Q: The target is an ArsR family transcriptional regulator from Rhodospirillales.

Target sequence: MTKAADWMKEHIRLAILETIDQDPGHSCNHVIIAHALERGRAISLTDEQVKEHLEWLAGRDLVMTEQVGRYRIARLTEDGERAARGLKVVEGIARPDPRD

Starting minibinder: MKEKAIRFLRDFLSQPAKTPFEYDRRNLFLGLLFAVEEGEDGLEEDVRSMMEFFRKKYPEDYKRYEKEFNELLDLVR

In silico complex, binder last:
């Protein structure tokens, strides 16, 4: 359970970074992220689960967050962009497949 | 059904974003669109929170688009 759960968390965190990286403004809120994960990756997360991952990523300076009412906005930092693209190794985040 | 709100949001979302204001508007309007499509409650409070955010962070852009923000508020009431 714990090792498989850690691997799932690591892949979910990478998926979140990749989702934000694909946005032209490198910015998504938690509702957009949850929708993209479900429709594009068959990953179903609650709003709270998405926000928990965003807080984890923010704690490592991979995203910046901002609250607007109930919406939690996440914006990629430079390190977050590098992690999303496999150019920065971060403990707790899966590595994307080498593409370029 | 809030078809007019959905159409309003989609019209804005079809425009490419270029400024920081426009990226934030696109971000929040897309989240709101999903909430409207899902039939969620609290949409009026959502719009009011977004208006306050834009008013504080992008005051000149907010003034330019204040009519549209008020129209959206009316559509989700």
């Amino acid at each position: 359970m714990t090792k498989a759960a850690d691997w799932m968390k690591e892949h979910i965190r990478l998926a979140i970074l990749e989702t934000i990286d694909q946005d032209p403004g490198h910015s998504c809120n938690h509702v957009i992220i949850a929708h993209a994960l479900e429709r594009g990756r068959a990953i179903s997360l609650t709003d709270e689960q998405v926000k928990e991952h965003l807080e984890w990523l923010a704690g490592r300076d991979l995203v910046m967050t901002e609250q607007v009412g109930r919406y939690r906005i996440a914006r990629l930092t430079e390190d977050g962009e590098r992690a999303a693209r496999g150019l920065k190794v971060v403990e707790g985040i899966a590595r994307p497949d080498p593409r370029d | 059904m809030k078809e007019k709100a959905i159409r309003f949001l989609r019209d804005f979302l079809s425009q490419p974003a270029k400024t920081p204001f426009e990226y934030d508007r696109r971000n929040l309007f897309l989240g709101l669109l999903f909430a409207v499509e899902e039939g969620e409650d609290g949409l009026e409070e959502d719009v009011r929170s977004m208006m306050e955010f834009f008013r504080k962070k992008y005051p000149e852009d907010y003034k330019r688009y204040e009519k549209e923000f008020n129209e959206l508020l009316d559509l989700v009431r």

A: Every structure and outcome here is a model's prediction, not a laboratory measurement.

Q: Does binding survive the binder substitution M50->F intact?

A: Yes, and it is predicted to improve. In helix 3, methionine rests against target Y71, while phenylalanine also reaches V68, probably because its broad ring covers this hydrophobic patch better. This variant becomes the template, the best design so far, on which the next round builds.

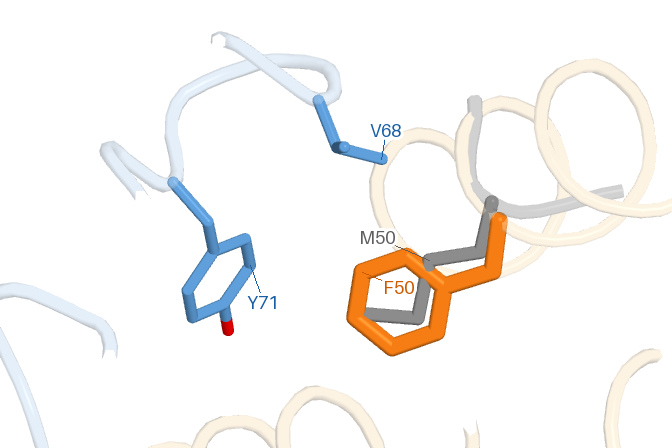
M50->F beside target V68 and Y71, with the old side chain gray, the new one orange and target residues blue. In every panel, a dashed line is a polar contact in that particular model; the text follows the consensus of the predictions, so the two can differ.

Q: Does D41->T weaken or strengthen binding?

A: Neither; predicted binding is steady. Aspartate and threonine both only graze target R70 from this loop, so the side chain seems to matter little. The template keeps D41.

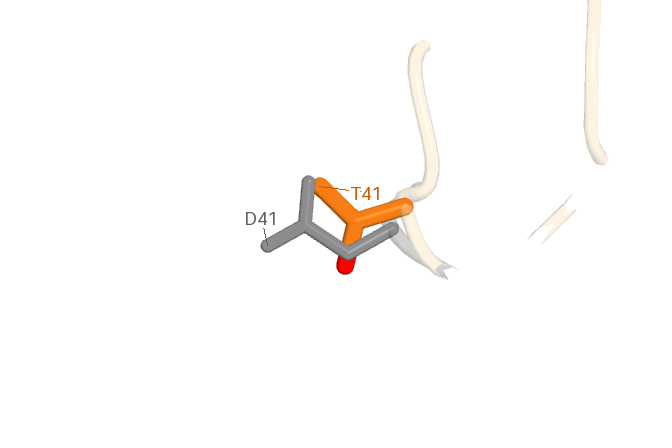
D41->T, with no target residue near enough to draw.

Q: Tell me plainly whether L28->A, L30->F and A35->K together help or harm binding.

A: They harm predicted binding badly and are dropped. In the template's helix 2, L28 lies against target V68 and I73, L30 meets target I32, and A35 skims target R70 and Y71. The variant cannot be placed reliably on the target, so no new contacts explain the loss.

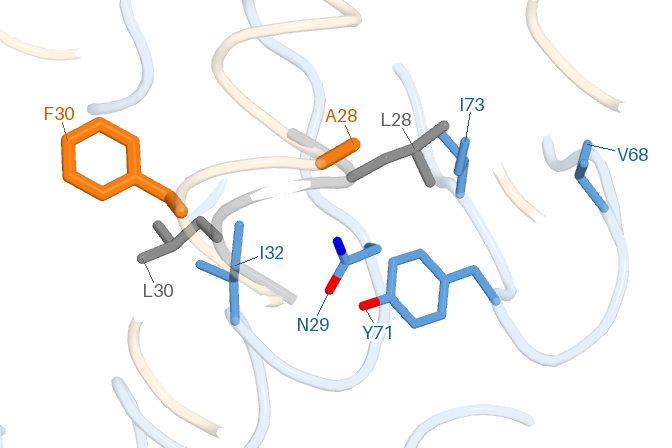
L28->A and L30->F with target N29, I32, V68, Y71 and I73.

Q: Does F34->L improve complementarity at the interface?

A: No, computed binding is essentially unchanged. From helix 2, leucine covers target V31, I32 and H35 as phenylalanine does, suggesting that a nonpolar side chain suffices without a ring. F34 stays.

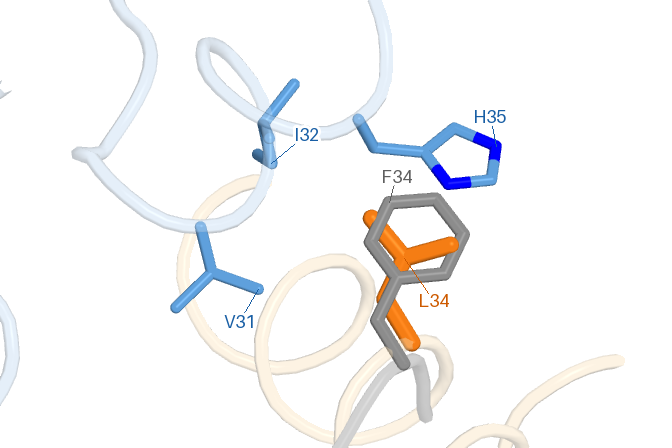
F34->L with target V31, I32 and H35.

Q: Would a variant with G31->Q, E40->L and F50->W bind less well than the template?

A: Yes, much less well in the model, so it is set aside. Glutamine in helix 2 presses on target N29 and Y71, which glycine hardly reaches. Leucine gives up the loop's salt bridge to target R70, and tryptophan keeps target V68 but loses Y71. Binder N27 also loses its backbone hydrogen bonding with target N29, and binder L28 leaves target V68. Added bulk may displace helix 2, though no single substitution can be blamed.

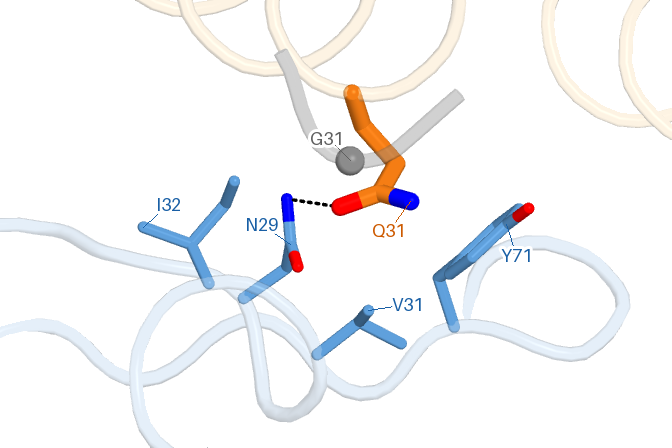
G31->Q with target N29, V31, I32 and Y71.

Q: Might Y23->H make this a weaker binder?

A: Not weaker, just about equivalent in the prediction. Tyrosine in helix 2 leans on the target's loop at P24 and G25. Histidine keeps only G25, so the P24 contact appears dispensable. The template retains Y23.

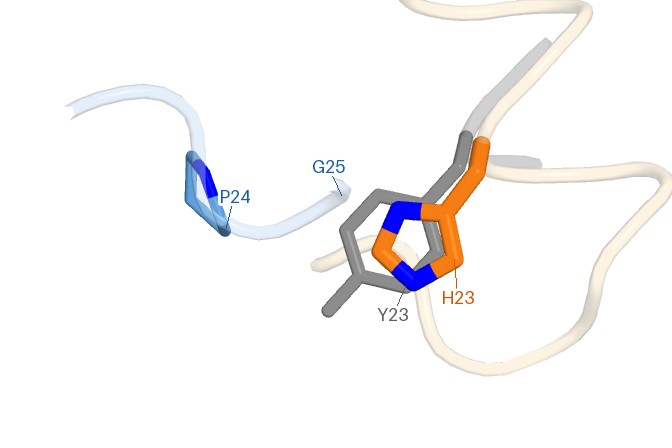
Y23->H with target P24 and G25.

Q: Does binding survive K57->F intact?

A: No, it is predicted to weaken. Lysine in helix 3 forms a salt bridge with target E66, which phenylalanine merely brushes. That pairing seems to outweigh any repulsion between lysine and nearby target R75, and K57 stays.

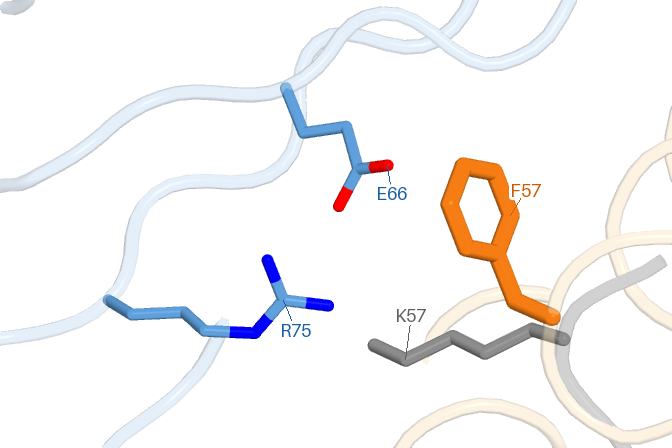
K57->F with target E66 and R75.

Q: Does D46->W weaken or strengthen binding?

A: It weakens predicted binding severely. Aspartate in helix 3 nestles against the target, forming a salt bridge with R70 and a hydrogen bond with Y71. Tryptophan yields no trustworthy bound arrangement, plausibly because a bulky neutral ring cannot replace a compact carboxylate. D46 remains.

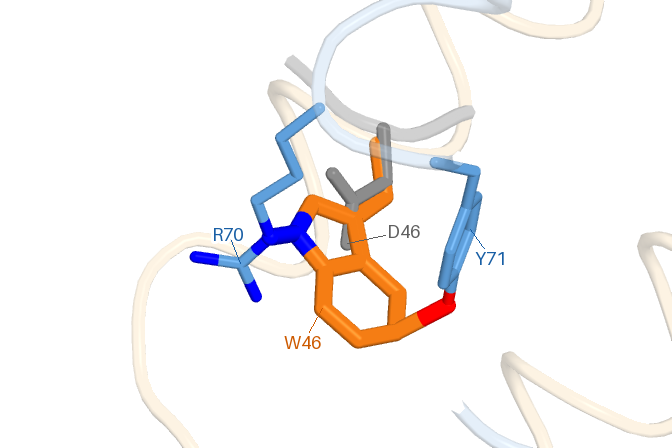
D46->W with target R70 and Y71.

Q: Plainly, does L28->F help or harm binding?

A: It harms modelled binding. Leucine fits against target V68 and I73, whereas phenylalanine only skims target N29. Binder S49 gains contact with target V68, but binder K57 loses its bridge to target E66. The ring may fit poorly and shift the interface. The template keeps L28.

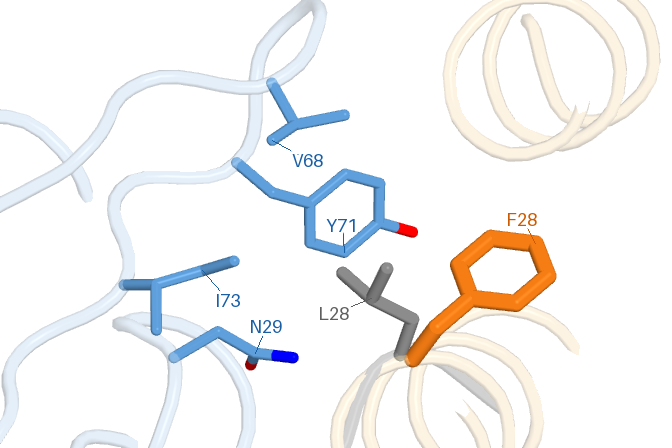
L28->F with target N29, V68, Y71 and I73.

Q: Does S49->R improve complementarity?

A: No, expected binding is about the same. Serine in helix 3 scarcely reaches target V68 and G69. Arginine settles against G69 to no evident benefit, so S49 stays.

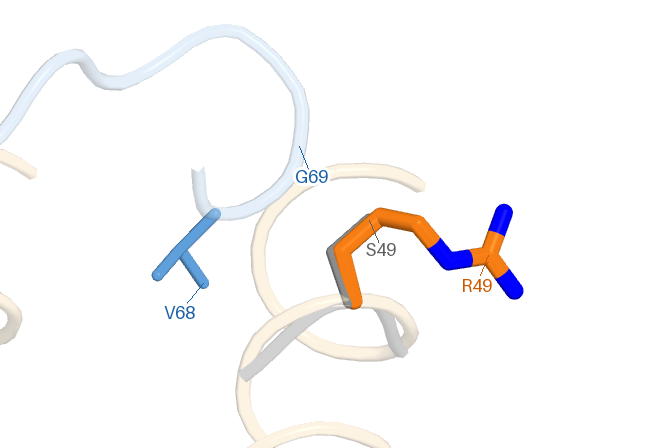
S49->R with target V68 and G69.

Q: Would combining L28->I, G31->W and K57->F give poorer binding than the template?

A: Yes, far poorer by prediction, and all are discarded. The substitutions alter the leucine facing target V68 and I73, remove the lysine paired with target E66, and enlarge a glycine close to target N29, V31, I32 and Y71. Crowding is plausible, but without a dependable complex the cause is uncertain.

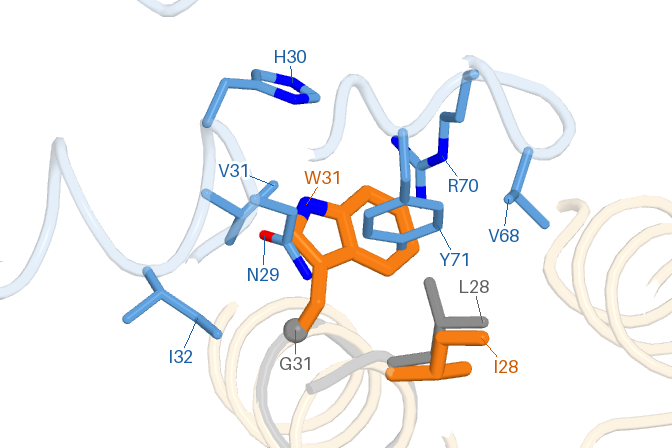
G31->W and L28->I, overlaid on the template's pose, with target N29, H30, V31, I32, V68, R70 and Y71.

Q: I wonder whether D24->I, E40->I and F50->M make a weaker binder.

A: Yes, a much weaker one is predicted. The isoleucines remove salt bridges from helix 2 to target R75 and from the loop to target R70, leaving only glancing contacts. Methionine keeps target Y71 but loses V68, undoing the earlier gain. How much the lost charges add to the damage is unclear. The template stands.

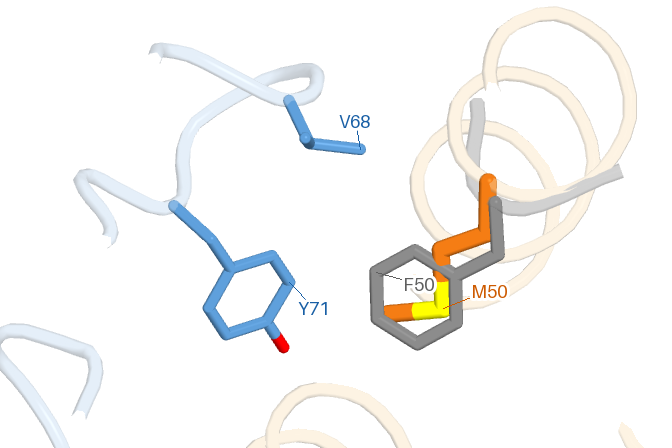
F50->M with target V68 and Y71.

Q: Does binding survive Y23->W, F34->L and S49->V intact?

A: Yes, it is predicted to stay about level. Tryptophan preserves contact with target P24 and G25, leucine with target V31, I32 and H35, and valine sits more snugly than serine on target V68 and G69. Binder N27 trades hydrogen bonds to the target backbone at S27 and N29 for bonding at C28, and reaches target I73. With no net gain, nothing carries forward.

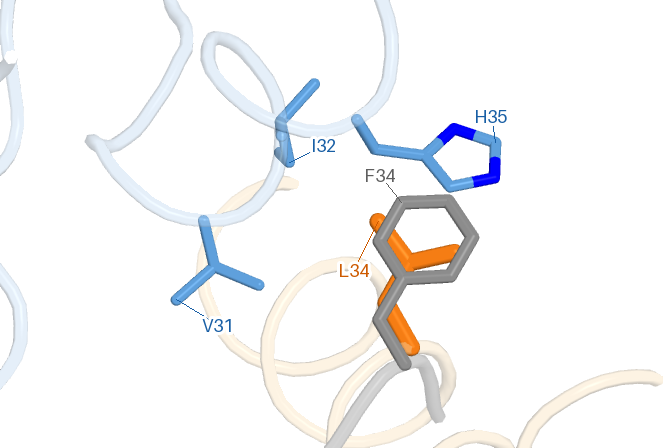
F34->L with target V31, I32 and H35.

Q: Does A35->N weaken or strengthen binding?

A: It strengthens predicted binding. Alanine only brushes target R70 and Y71, while asparagine hydrogen-bonds to Y71 and meets target V31. Binder D41 also gains a backbone hydrogen bond with target R70. The amide probably supplies reach and polarity that alanine lacks, and N35 joins the template.

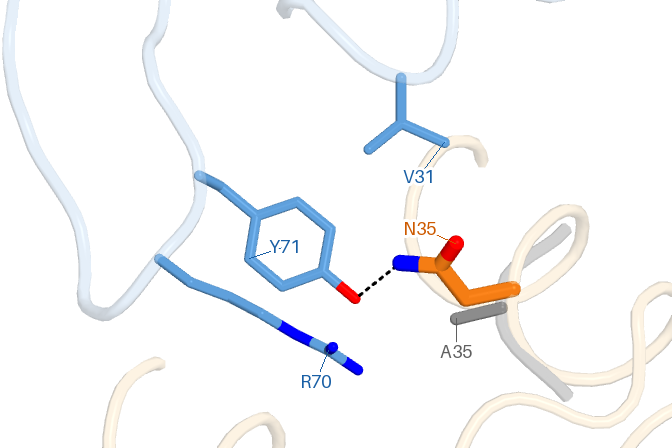
A35->N with target V31, R70 and Y71.

Q: Tell me whether F50->Y, F53->M and K57->M help or harm binding.

A: They greatly harm computed binding and are not kept. Along helix 3, tyrosine adds target I73 to V68 and Y71, M53 keeps target V68 but loses E66, and M57 forfeits the E66 salt bridge. Binder N27 also loses its hydrogen bond to target S27, and binder L28 leaves target V68 and Y71. The lost bridge probably contributes, as K57->F suggests, but this round cannot separate the effects.

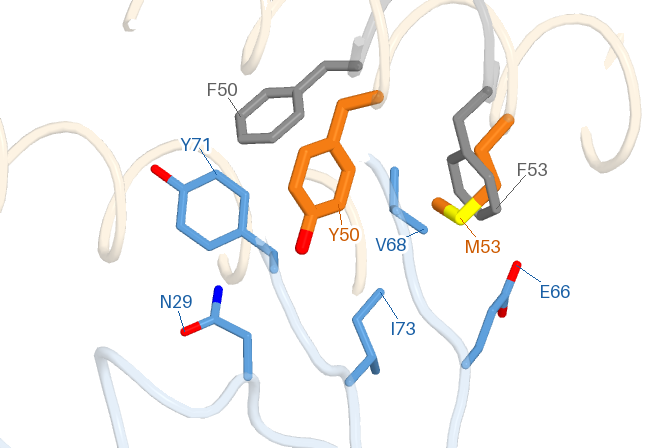
F50->Y and F53->M with target N29, E66, V68, Y71 and I73.

Q: Do Y23->R, D46->F and F53->Y improve complementarity?

A: No, predicted binding worsens sharply, so the template is unchanged. Arginine loses target P24 and just grazes G25. F46 still lies against target R70 and Y71, but without the salt bridge or hydrogen bond, while Y53 adds a hydrogen bond to target E66. Binder N35 and F50 lose target V31 and V68 respectively. Removing D46 is a likely cause, though not isolated here.

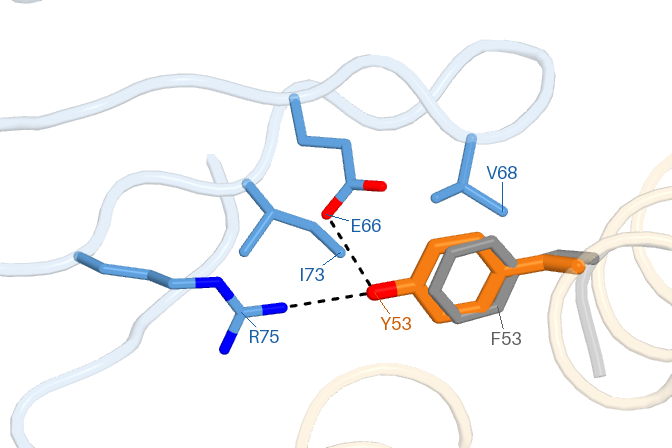
F53->Y with target E66, V68, I73 and R75.

Q: Would a variant with N27->I, F34->L and E40->K bind less well than the template?

A: No, it is predicted to bind better and becomes the template. Isoleucine in helix 2 gives up asparagine's side-chain hydrogen bonds to target S27 and N29, keeps the backbone bond to N29, and nestles among target S27, C28, I32 and I73. L34 preserves phenylalanine's contacts. Binder E40 has already lost its bridge to target R70 in the preceding template, and lysine is similarly peripheral. Binder N35 loses contact with target V31. Better hydrophobic packing by I27 may explain the gain, but no variant tests it alone.

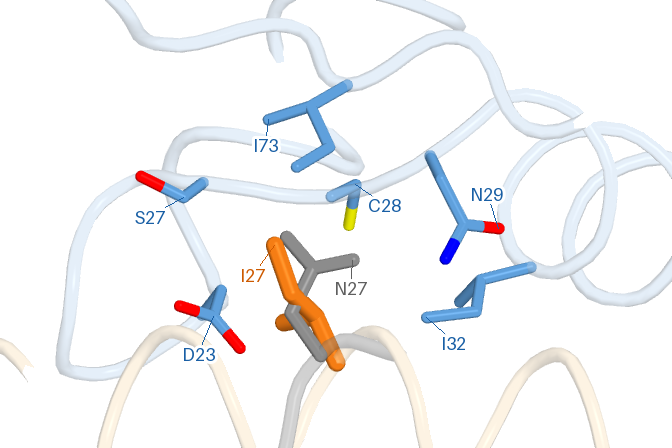
N27->I with target D23, S27, C28, N29, I32 and I73.

Q: Which design is best overall?

A: The one carrying N27->I, F34->L, A35->N, E40->K and M50->F, which is predicted to bind far better than the starting design.

Final sequence: MKEKAIRFLRDFLSQPAKTPFEYDRRILFLGLLLNVEEGKDGLEEDVRSFMEFFRKKYPEDYKRYEKEFNELLDLVR

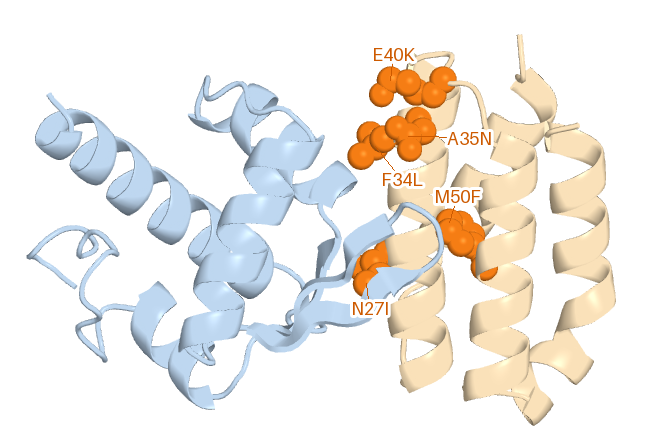
The final complex, with the target pale blue, the binder pale orange and side chains that differ from the start as orange spheres.

Q: What does this target want from a binder?

A: The predictions favor a hydrophobic face across helices 2 and 3. Binder L28, F50 and F53 cover the target strands around V68, Y71 and I73, while binder I27, L30 and either leucine or phenylalanine at 34 gather around target I32.

Around that face they favor matched polar partners: binder D46 for target R70 and Y71, binder N35 for target Y71, and binder K57 for target E66. Binder D24 and R26 pair with target R75 and D23 respectively, though neither is tested alone.

Binder positions 23, 41 and 49 tolerate some variety. The predictions argue against aromatic replacements at 28, 46 and 57 and, less certainly, against enlarging binder G31, which changes only alongside other residues.